# Mutating a nanobody against an archaeal nascent polypeptide-associated complex protein

The target is the nascent polypeptide-associated complex protein from Euryarchaeota.

Target sequence: MAKKPAGMRGINPKAMNQMMKQMGIDSSEIENVEQVIIRTADTEIIFDDASVTKVAAPGMLTYQVVGNPREVPRETPIPEEDIALVAEQTGKSQDEARAALKETGGDLAEAIMKLSE

Starting nanobody: QVQLVESGGGLVQAGGSLRLSCGASGTIFFLIYMGWYRQASGKQRELVASIFSGGTTKYADSVKGRFTISRDNAKNTVYLQMNSLKPEDTAVYYCKAFEFRFGSFYEYWGQGTQVTVSS

Modelled complex:
């Protein structure tokens, strides 16, 4: 049986973090994260429930993301002017207009039709 | 758990060279730091050289210009090239790593490898 690592036992998390900071390694939780999106050319990896920890070390900065991701095709951003137009034309709210544009892939005419039914 | 295994120690004459290797195995997430420490008989363990995953290095003054630390992140292995060895370099050399996973840091030590430099 391999010898147990001496430093793993008995070191409380606060003392370990202080030792890491003295070595130039600092970690901190990013509070109140609502969403993490990793956007590639074709897809998005989306965490609605992520815990995110920032880790700074000499010559590097990393973010550790822990959660339950979902992967979706990349969405085309919906212009705010399109949202405003759909809302104006239908008498619906901005949120309703945004949802309709999302459902129709950004098609103004279809979004207006959908909300006018 | 991470296990560290050192190799490459031995007996060498003054002025010679040795290369130490330390391989990490087991369930490894992110080894943010790896380093070499040494302990001569009757002395405290001291830092020799360290390297962060991003490549930044640090050396004890007594080994600067003679020792070179490097790492292969894909193999989770750290190396110590020791040139122009002196009898004062005689010690047990230990590998150390810090792992960061799931918001916590973990410290690991190897069992050590003996380096003996004869005059």
């Amino acid at each position: 049986m391999a010898k147990k690592p001496a430093g793993m036992r008995g070191i409380n998390p606060k003392a370990m973090n202080q030792m890491m900071k003295q070595m130039g390694i600092d970690s901190s939780e990013i509070e109140n994260v609502e969403q993490v999106i990793i956007r590639t050319a074709d897809t998005e990896i989306i965490f609605d429930d992520a815990s995110v920890t920032k880790v700074a070390a000499p010559g590097m900065l990393t973010y550790q993301v822990v959660g339950n991701p979902r992967e979706v095709p990349r969405e085309t951003p919906i212009p705010e002017e399109d949202i405003a137009l759909v809302a104006e034309q239908t008498g619906k709210s901005q949120d309703e207009a945004r949802a309709a544009l999302k459902e129709t892939g950004g098609d103004l005419a279809e979004a207006i039709m959908k909300l006018s039914e | 758990q991470v296990q560290l295994v050192e190799s490459g120690g031995g007996l060498v004459q003054a002025g010679g060279s040795l290369r130490l290797s330390c391989g990490a195995s087991g369930t490894i997430f992110f080894l943010i730091y790896m380093g070499w420490y040494r302990q001569a008989s009757g002395k405290q363990r001291e830092l020799v050289a360290s390297i962060f995953s991003g490549g930044t290095t640090k050396y004890a003054d007594s080994v600067k210009g003679r020792f070179t630390i490097s790492r292969d992140n894909a193999k989770n292995t750290v190396y110590l090239q020791m040139n122009s060895l002196k009898p004062e370099d005689t010690a047990v050399y230990y590998c150390k790593a810090f792992e960061f996973r799931f918001g916590s840091f973990y410290e690991y030590w190897g069992q050590g490898t003996q380096v003996t430099v004869s005059s």

Every structure and binding outcome here is computed, not measured. Residues are numbered sequentially along each chain, without an antibody scheme.

The starting binder leans on aromatic side chains. In CDR3, F98 and F105 cover the target's helical M16 and M20, while F100 lies across target strand residues S27, T53, V55 and Q64. In CDR2, F52 and T56 meet the target loop at P58. CDR1 reaches target M23, I25, M60, T62 and Q64. This design is the first template, the running best on which mutations are made.

## Round 1: S53L/F100K/F102K

Judged against the template, the S53L/F100K/F102K variant's predicted hold is looser. No reliable pose emerges. Binder F100 had covered target T53 and V55, and a lysine may pay to bury its charge there, though the three mutations cannot be separated.

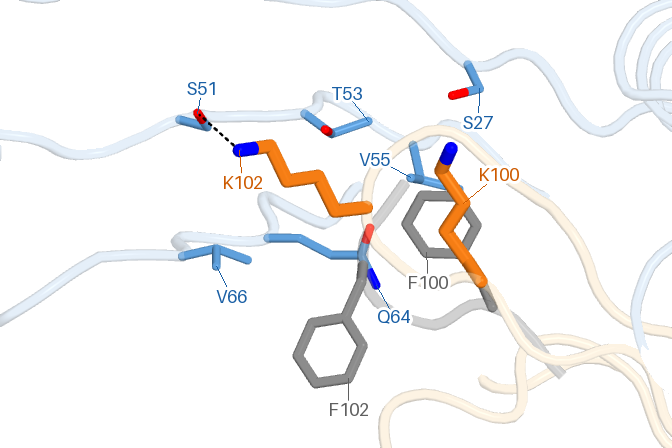
F100K and F102K near target S27, T53, V55 and Q64, with old side chains gray, new ones orange and target residues blue. Dashes in these pictures mark polar contacts in a single prediction; the description keeps to bonds found in a majority of the models.

## Round 2: S53I/F102L

S53I/F102L brings no real departure from the template in predicted affinity. In CDR2, I53 rests on target M60, which serine only grazed. L102 keeps the backbone hydrogen bond to target Q64 and adds contact with V66. The extra hydrophobic contact yields no evident gain, and the template stays.

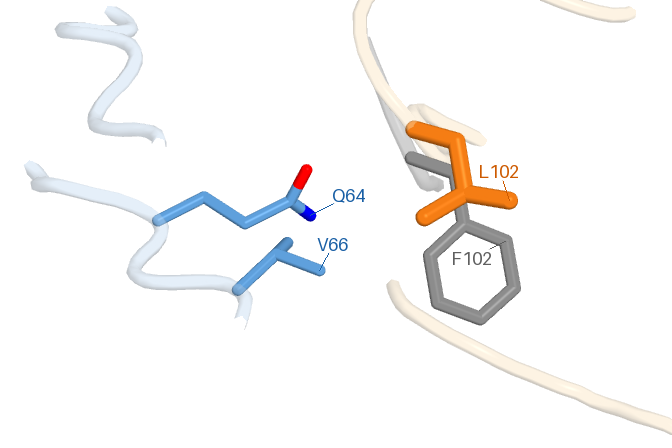
F102L beside target Q64 and V66.

## Round 3: F52Y/T56I

Given F52Y/T56I, modelled binding stays about level. Y52 gains a hydrogen bond to the target's M23 backbone but leaves A57. I56, lacking a hydroxyl, trades its hydrogen bond to target P58 for packing on P58 and G59. Binder F29 loses target Q64. Gains and losses may cancel, and neither mutation is kept.

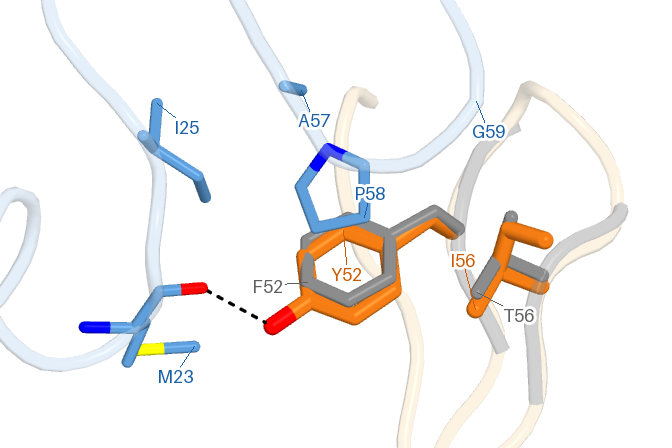
F52Y and T56I with target M23, I25, P58 and G59.

## Round 4: I32F/Y106L

I32F/Y106L is predicted to make the binder bind much as before. In CDR1, I32 had touched target I25 and A57, while binder Y106 had no steady partner. The variant's pose is uncertain, so contacts cannot explain the result. The template stands.

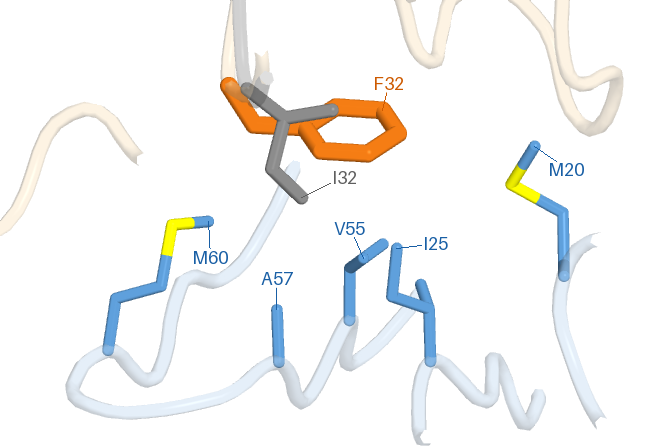
I32F among target I25, V55 and A57.

## Round 5: T56I/F98Y/F102L

T56I/F98Y/F102L improves predicted binding and becomes the template. Y98 keeps the ring against target M16, M20 and M23, whose flexible, sulfur-bearing side chains suit aromatic faces. I56 again packs against target P58 and G59. L102 has no steady contact here, and binder F29 loses target Q64. Since T56I and F102L each appeared in a level round, F98Y is a plausible contributor, but it is not isolated and the contacts show no clear cause.

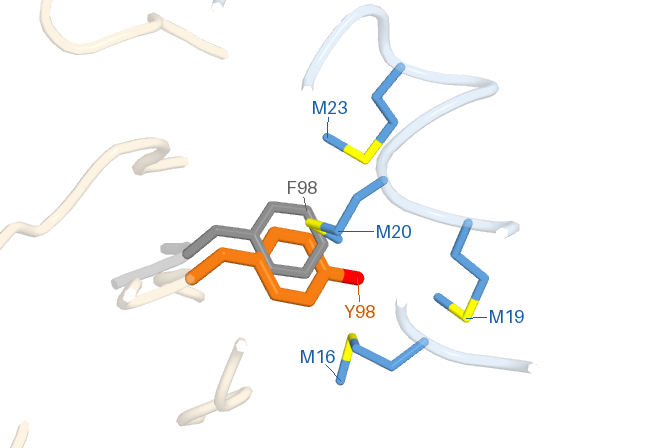
F98Y against target M16, M19, M20 and M23.

## Round 6: I32L/G54D/F100V

Against the new template, the I32L/G54D/F100V variant's predicted hold is far looser. No dependable pose is found. Valine offers less reach than F100 across the target strands, and aspartate puts a charge where binder G54 skimmed target P58, G59 and M60. Either could matter, as could the reshaped side chain at binder position 32.

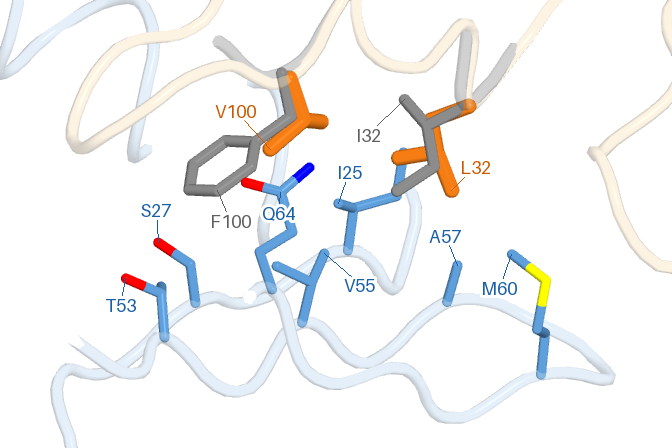
F100V and I32L, overlaid on the template's pose, near target I25, V55 and Q64.

## Round 7: I32M/F52T/S53E

I32M/F52T/S53E brings a steep decline in predicted affinity. The variant has no convincing placement. Threonine removes the ring that spanned target M23, I25 and P58, and glutamate brings charge near target M60. Both seem ill suited to a nonpolar surface, though I32M may contribute too.

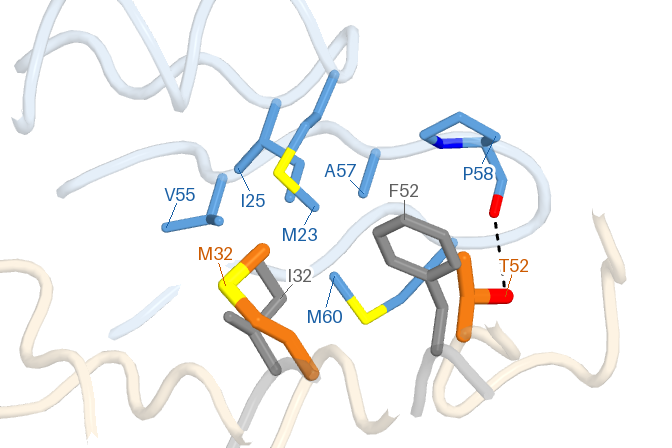
I32M and F52T near target M23, I25, A57 and P58.

## Round 8: F52G/F100R

Given F52G/F100R, modelled binding drops sharply. Two interface rings go at once, and the pose is unresolved. Glycine leaves nothing to cover target I25 and P58, while arginine may be hard to accommodate beside target V55.

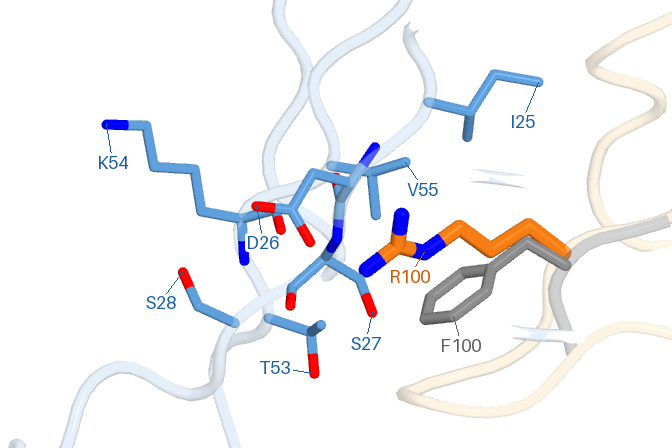
F100R, overlaid on the template's pose, near target S27, T53 and V55.

## Round 9: S53L/G54A

S53L/G54A is expected to make the binder bind much worse. Both original residues only brushed the target's P58–M60 loop, yet the variant finds no trustworthy pose. Since isoleucine was tolerated at binder position 53, suspicion falls on G54A. Glycine may allow a CDR2 turn or a close approach that a side chain hinders.

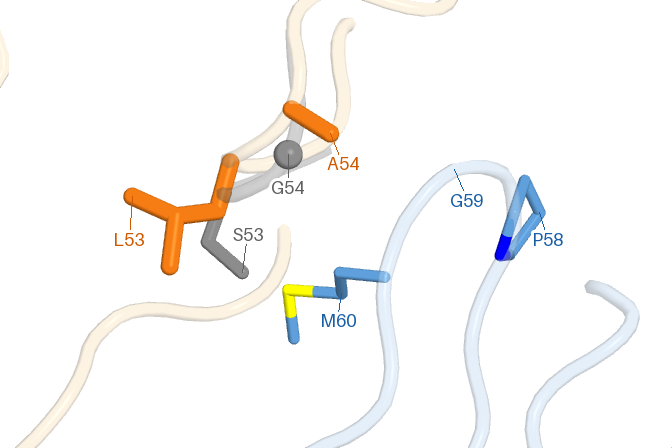
G54A and S53L beside target P58, G59 and M60.

## Round 10: F29W/I32V

F29W/I32V improves predicted binding, and both mutations enter the template. Where F29 had no steady contact, the larger W29 reaches target Q64 and V66. V32 keeps target I25 but gives up A57, and binder F30 gains target V55. A smaller residue at 32 may let CDR1 settle against the strands, although the credit belongs to the pair.

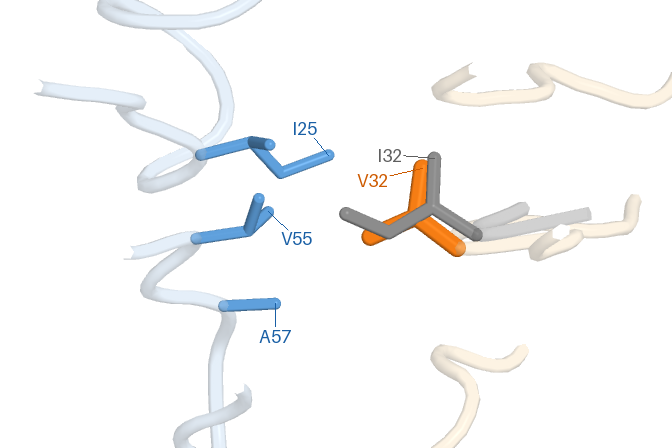
I32V near target I25, V55 and A57.

## Round 11: F30L/F100N

Judged against the template, the F30L/F100N variant's predicted hold is firmer, and it is carried forward. The pose shifts. N100 hydrogen-bonds to target S27 and Q64, adds a backbone bond to Q64 and still touches V55. L30 keeps target V55 and T62 but leaves M60. Binder W29 loses target Q64, and I56 loses G59.

A short, neutral amide can pair with the polar groups that phenylalanine merely covered. That may be why asparagine fares differently from the charged lysine and arginine or the nonpolar valine, though none was tried alone.

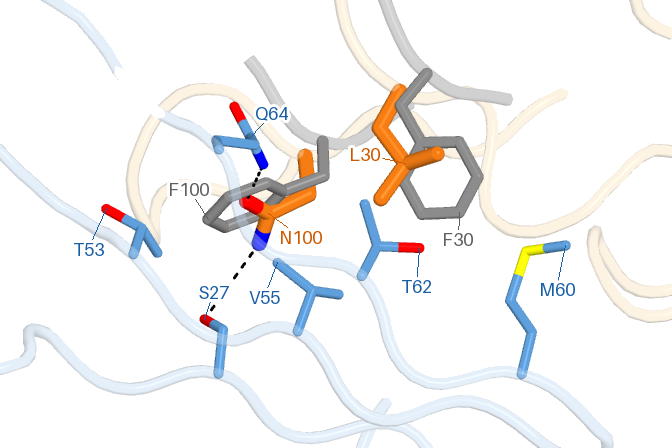
F100N and F30L with target S27, V55, T62 and Q64.

## Round 12: S53N/G54Y

S53N/G54Y brings a large decline in predicted affinity. Both new side chains lie against target M60, where the old residues hardly touched, so the added contacts do not explain the loss. The result again points toward a need for glycine at binder position 54.

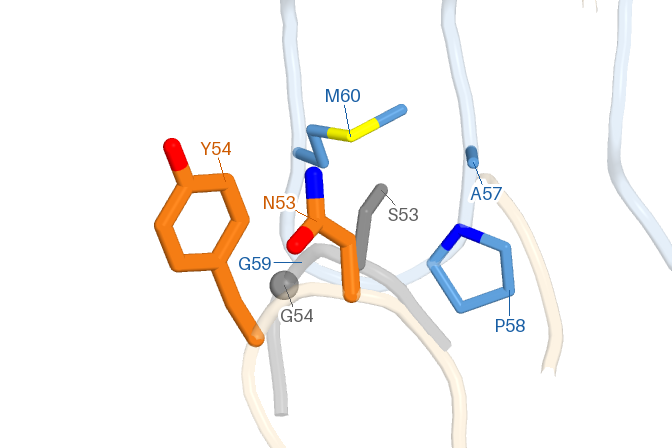
G54Y and S53N beside target A57, P58, G59 and M60.

## Round 13: G103M/F105Y

Given G103M/F105Y, modelled binding rises, and the variant becomes the template. Y105 retains the ring's contacts with target M16, M20 and I25 and adds hydrogen bonds to S27, including its backbone. M103 packs against target S27 and S28, replacing glycine's backbone bond to S27. Binder L102 now makes such a bond, while losing target V66. Tyrosine seems suited to this boundary between nonpolar helix and polar strand, though M103 may share the credit.

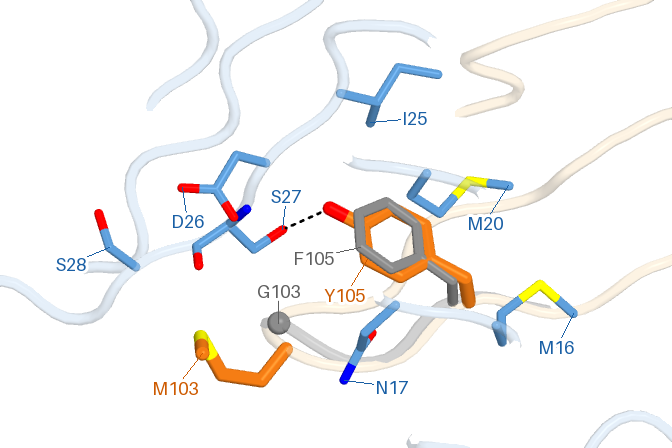
F105Y and G103M with target M16, M20, I25, S27 and S28.

## Round 14: Y33P/Y98H

Y33P/Y98H is predicted to make the binder bind far worse. No credible pose remains. Y33 had covered target M23, and Y98 target M16, M19, M20 and M23. Histidine is smaller and more polar, while proline removes an aromatic face and constrains the backbone, so the pair probably weakens the grip on the helix.

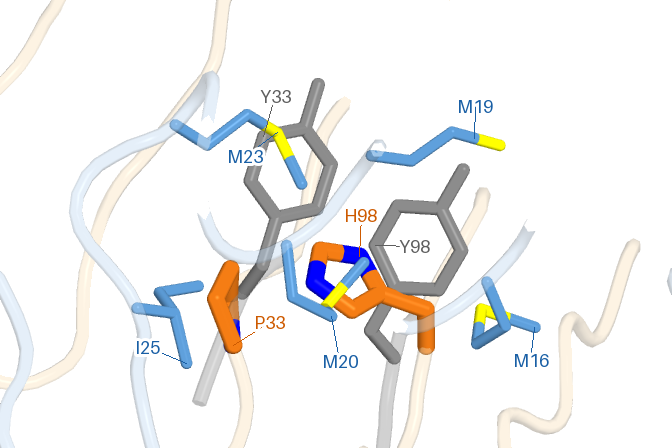
Y98H and Y33P, overlaid on the template's pose, near target M16, M19, M20 and M23.

## Round 15: S53I/R101V/E107D

S53I/R101V/E107D impairs predicted binding. I53 meets target M60, and binder W29 regains target Q64. In CDR3, V101 only grazes target Q64, as arginine did. D107 sits against target M16, whereas glutamate lightly touched M8, R9, I11 and M16. A carboxylate against methionine may be unfavorable, but the contacts do not settle the cause.

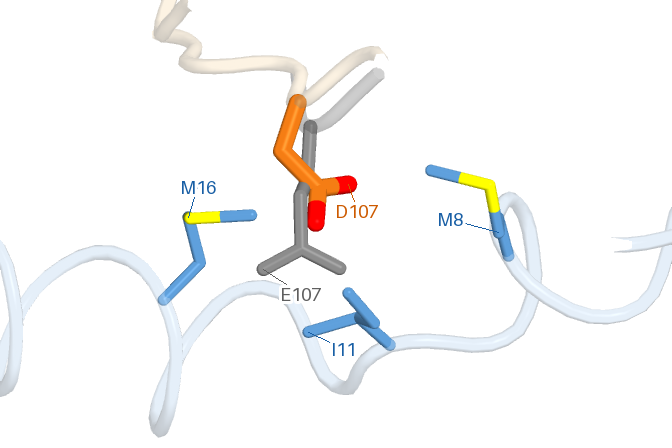
E107D near target M8, I11 and M16.

## Round 16: F52I/S53I

Against the template, the F52I/S53I variant's predicted hold is neither firmer nor looser. I52 keeps target I25 and P58 but loses M23, while I53 adds target M60. A bulky aliphatic residue can apparently stand in for the ring, at least in this pairing. The template is unchanged.

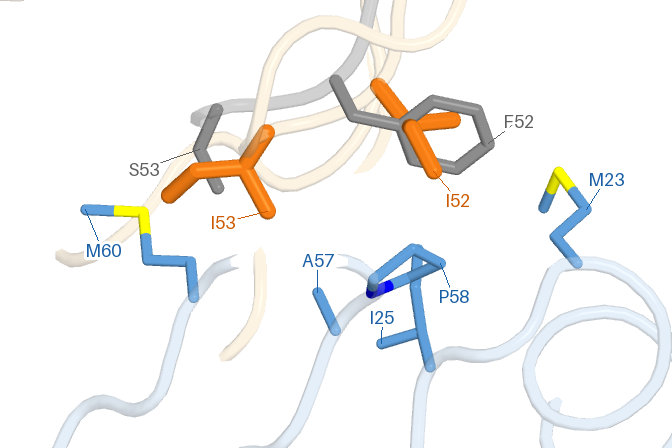
F52I and S53I with target M23, I25, P58 and M60.

## Round 17: F52A/M103G

F52A/M103G brings a decline in predicted affinity. A52 holds none of phenylalanine's contacts steadily, and G103 gives up packing on target S27 and S28. The pose shifts, and binder L102 and Y105 lose their bonds to S27 that involve backbone atoms. L102 also stops packing on target Q64. New contacts from binder W29 and L102 to target V66, and an N100 backbone bond to Q64, apparently do not compensate.

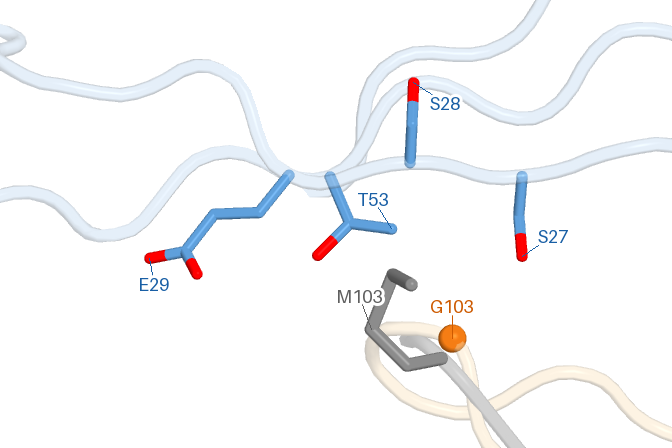
M103G near target S27, S28, E29 and T53.

## The final design

The best design comes from round 13 and carries F29W/F30L/I32V/T56I/F98Y/F100N/F102L/G103M/F105Y. It is predicted to bind far better than the start, with moderate confidence in the modelled interface.

Final sequence: QVQLVESGGGLVQAGGSLRLSCGASGTIWLLVYMGWYRQASGKQRELVASIFSGGITKYADSVKGRFTISRDNAKNTVYLQMNSLKPEDTAVYYCKAYENRLMSYYEYWGQGTQVTVSS

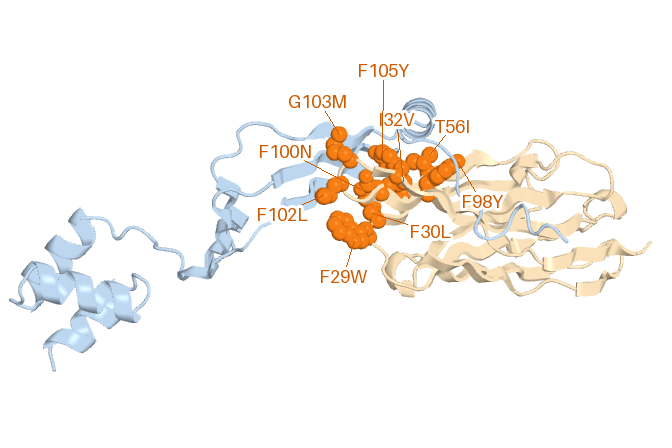
The whole final complex, with the target pale blue, the binder pale orange and side chains that differ from the start as orange spheres.

## What the target wants

The predictions favor aromatic cover for the target's methionine-rich helix, supplied by binder Y33, Y98 and Y105. On the neighboring strands they favor neutral hydrogen bonding to target S27 and Q64, through binder N100, the Y105 hydroxyl and the L102 backbone, with M103 packed alongside. Around target I25 and P58, they favor a bulky hydrophobic residue at binder position 52, flanked by V32 and I56, while binder L30 covers target T62.

The predictions disfavor charge at binder position 100, small residues at 52, replacing G54, and giving up the tyrosines at 33 and 98 together. Extra contact with target M60 from binder position 53 shows no predicted benefit. Because every mutation came with others, these single-position preferences remain inferences.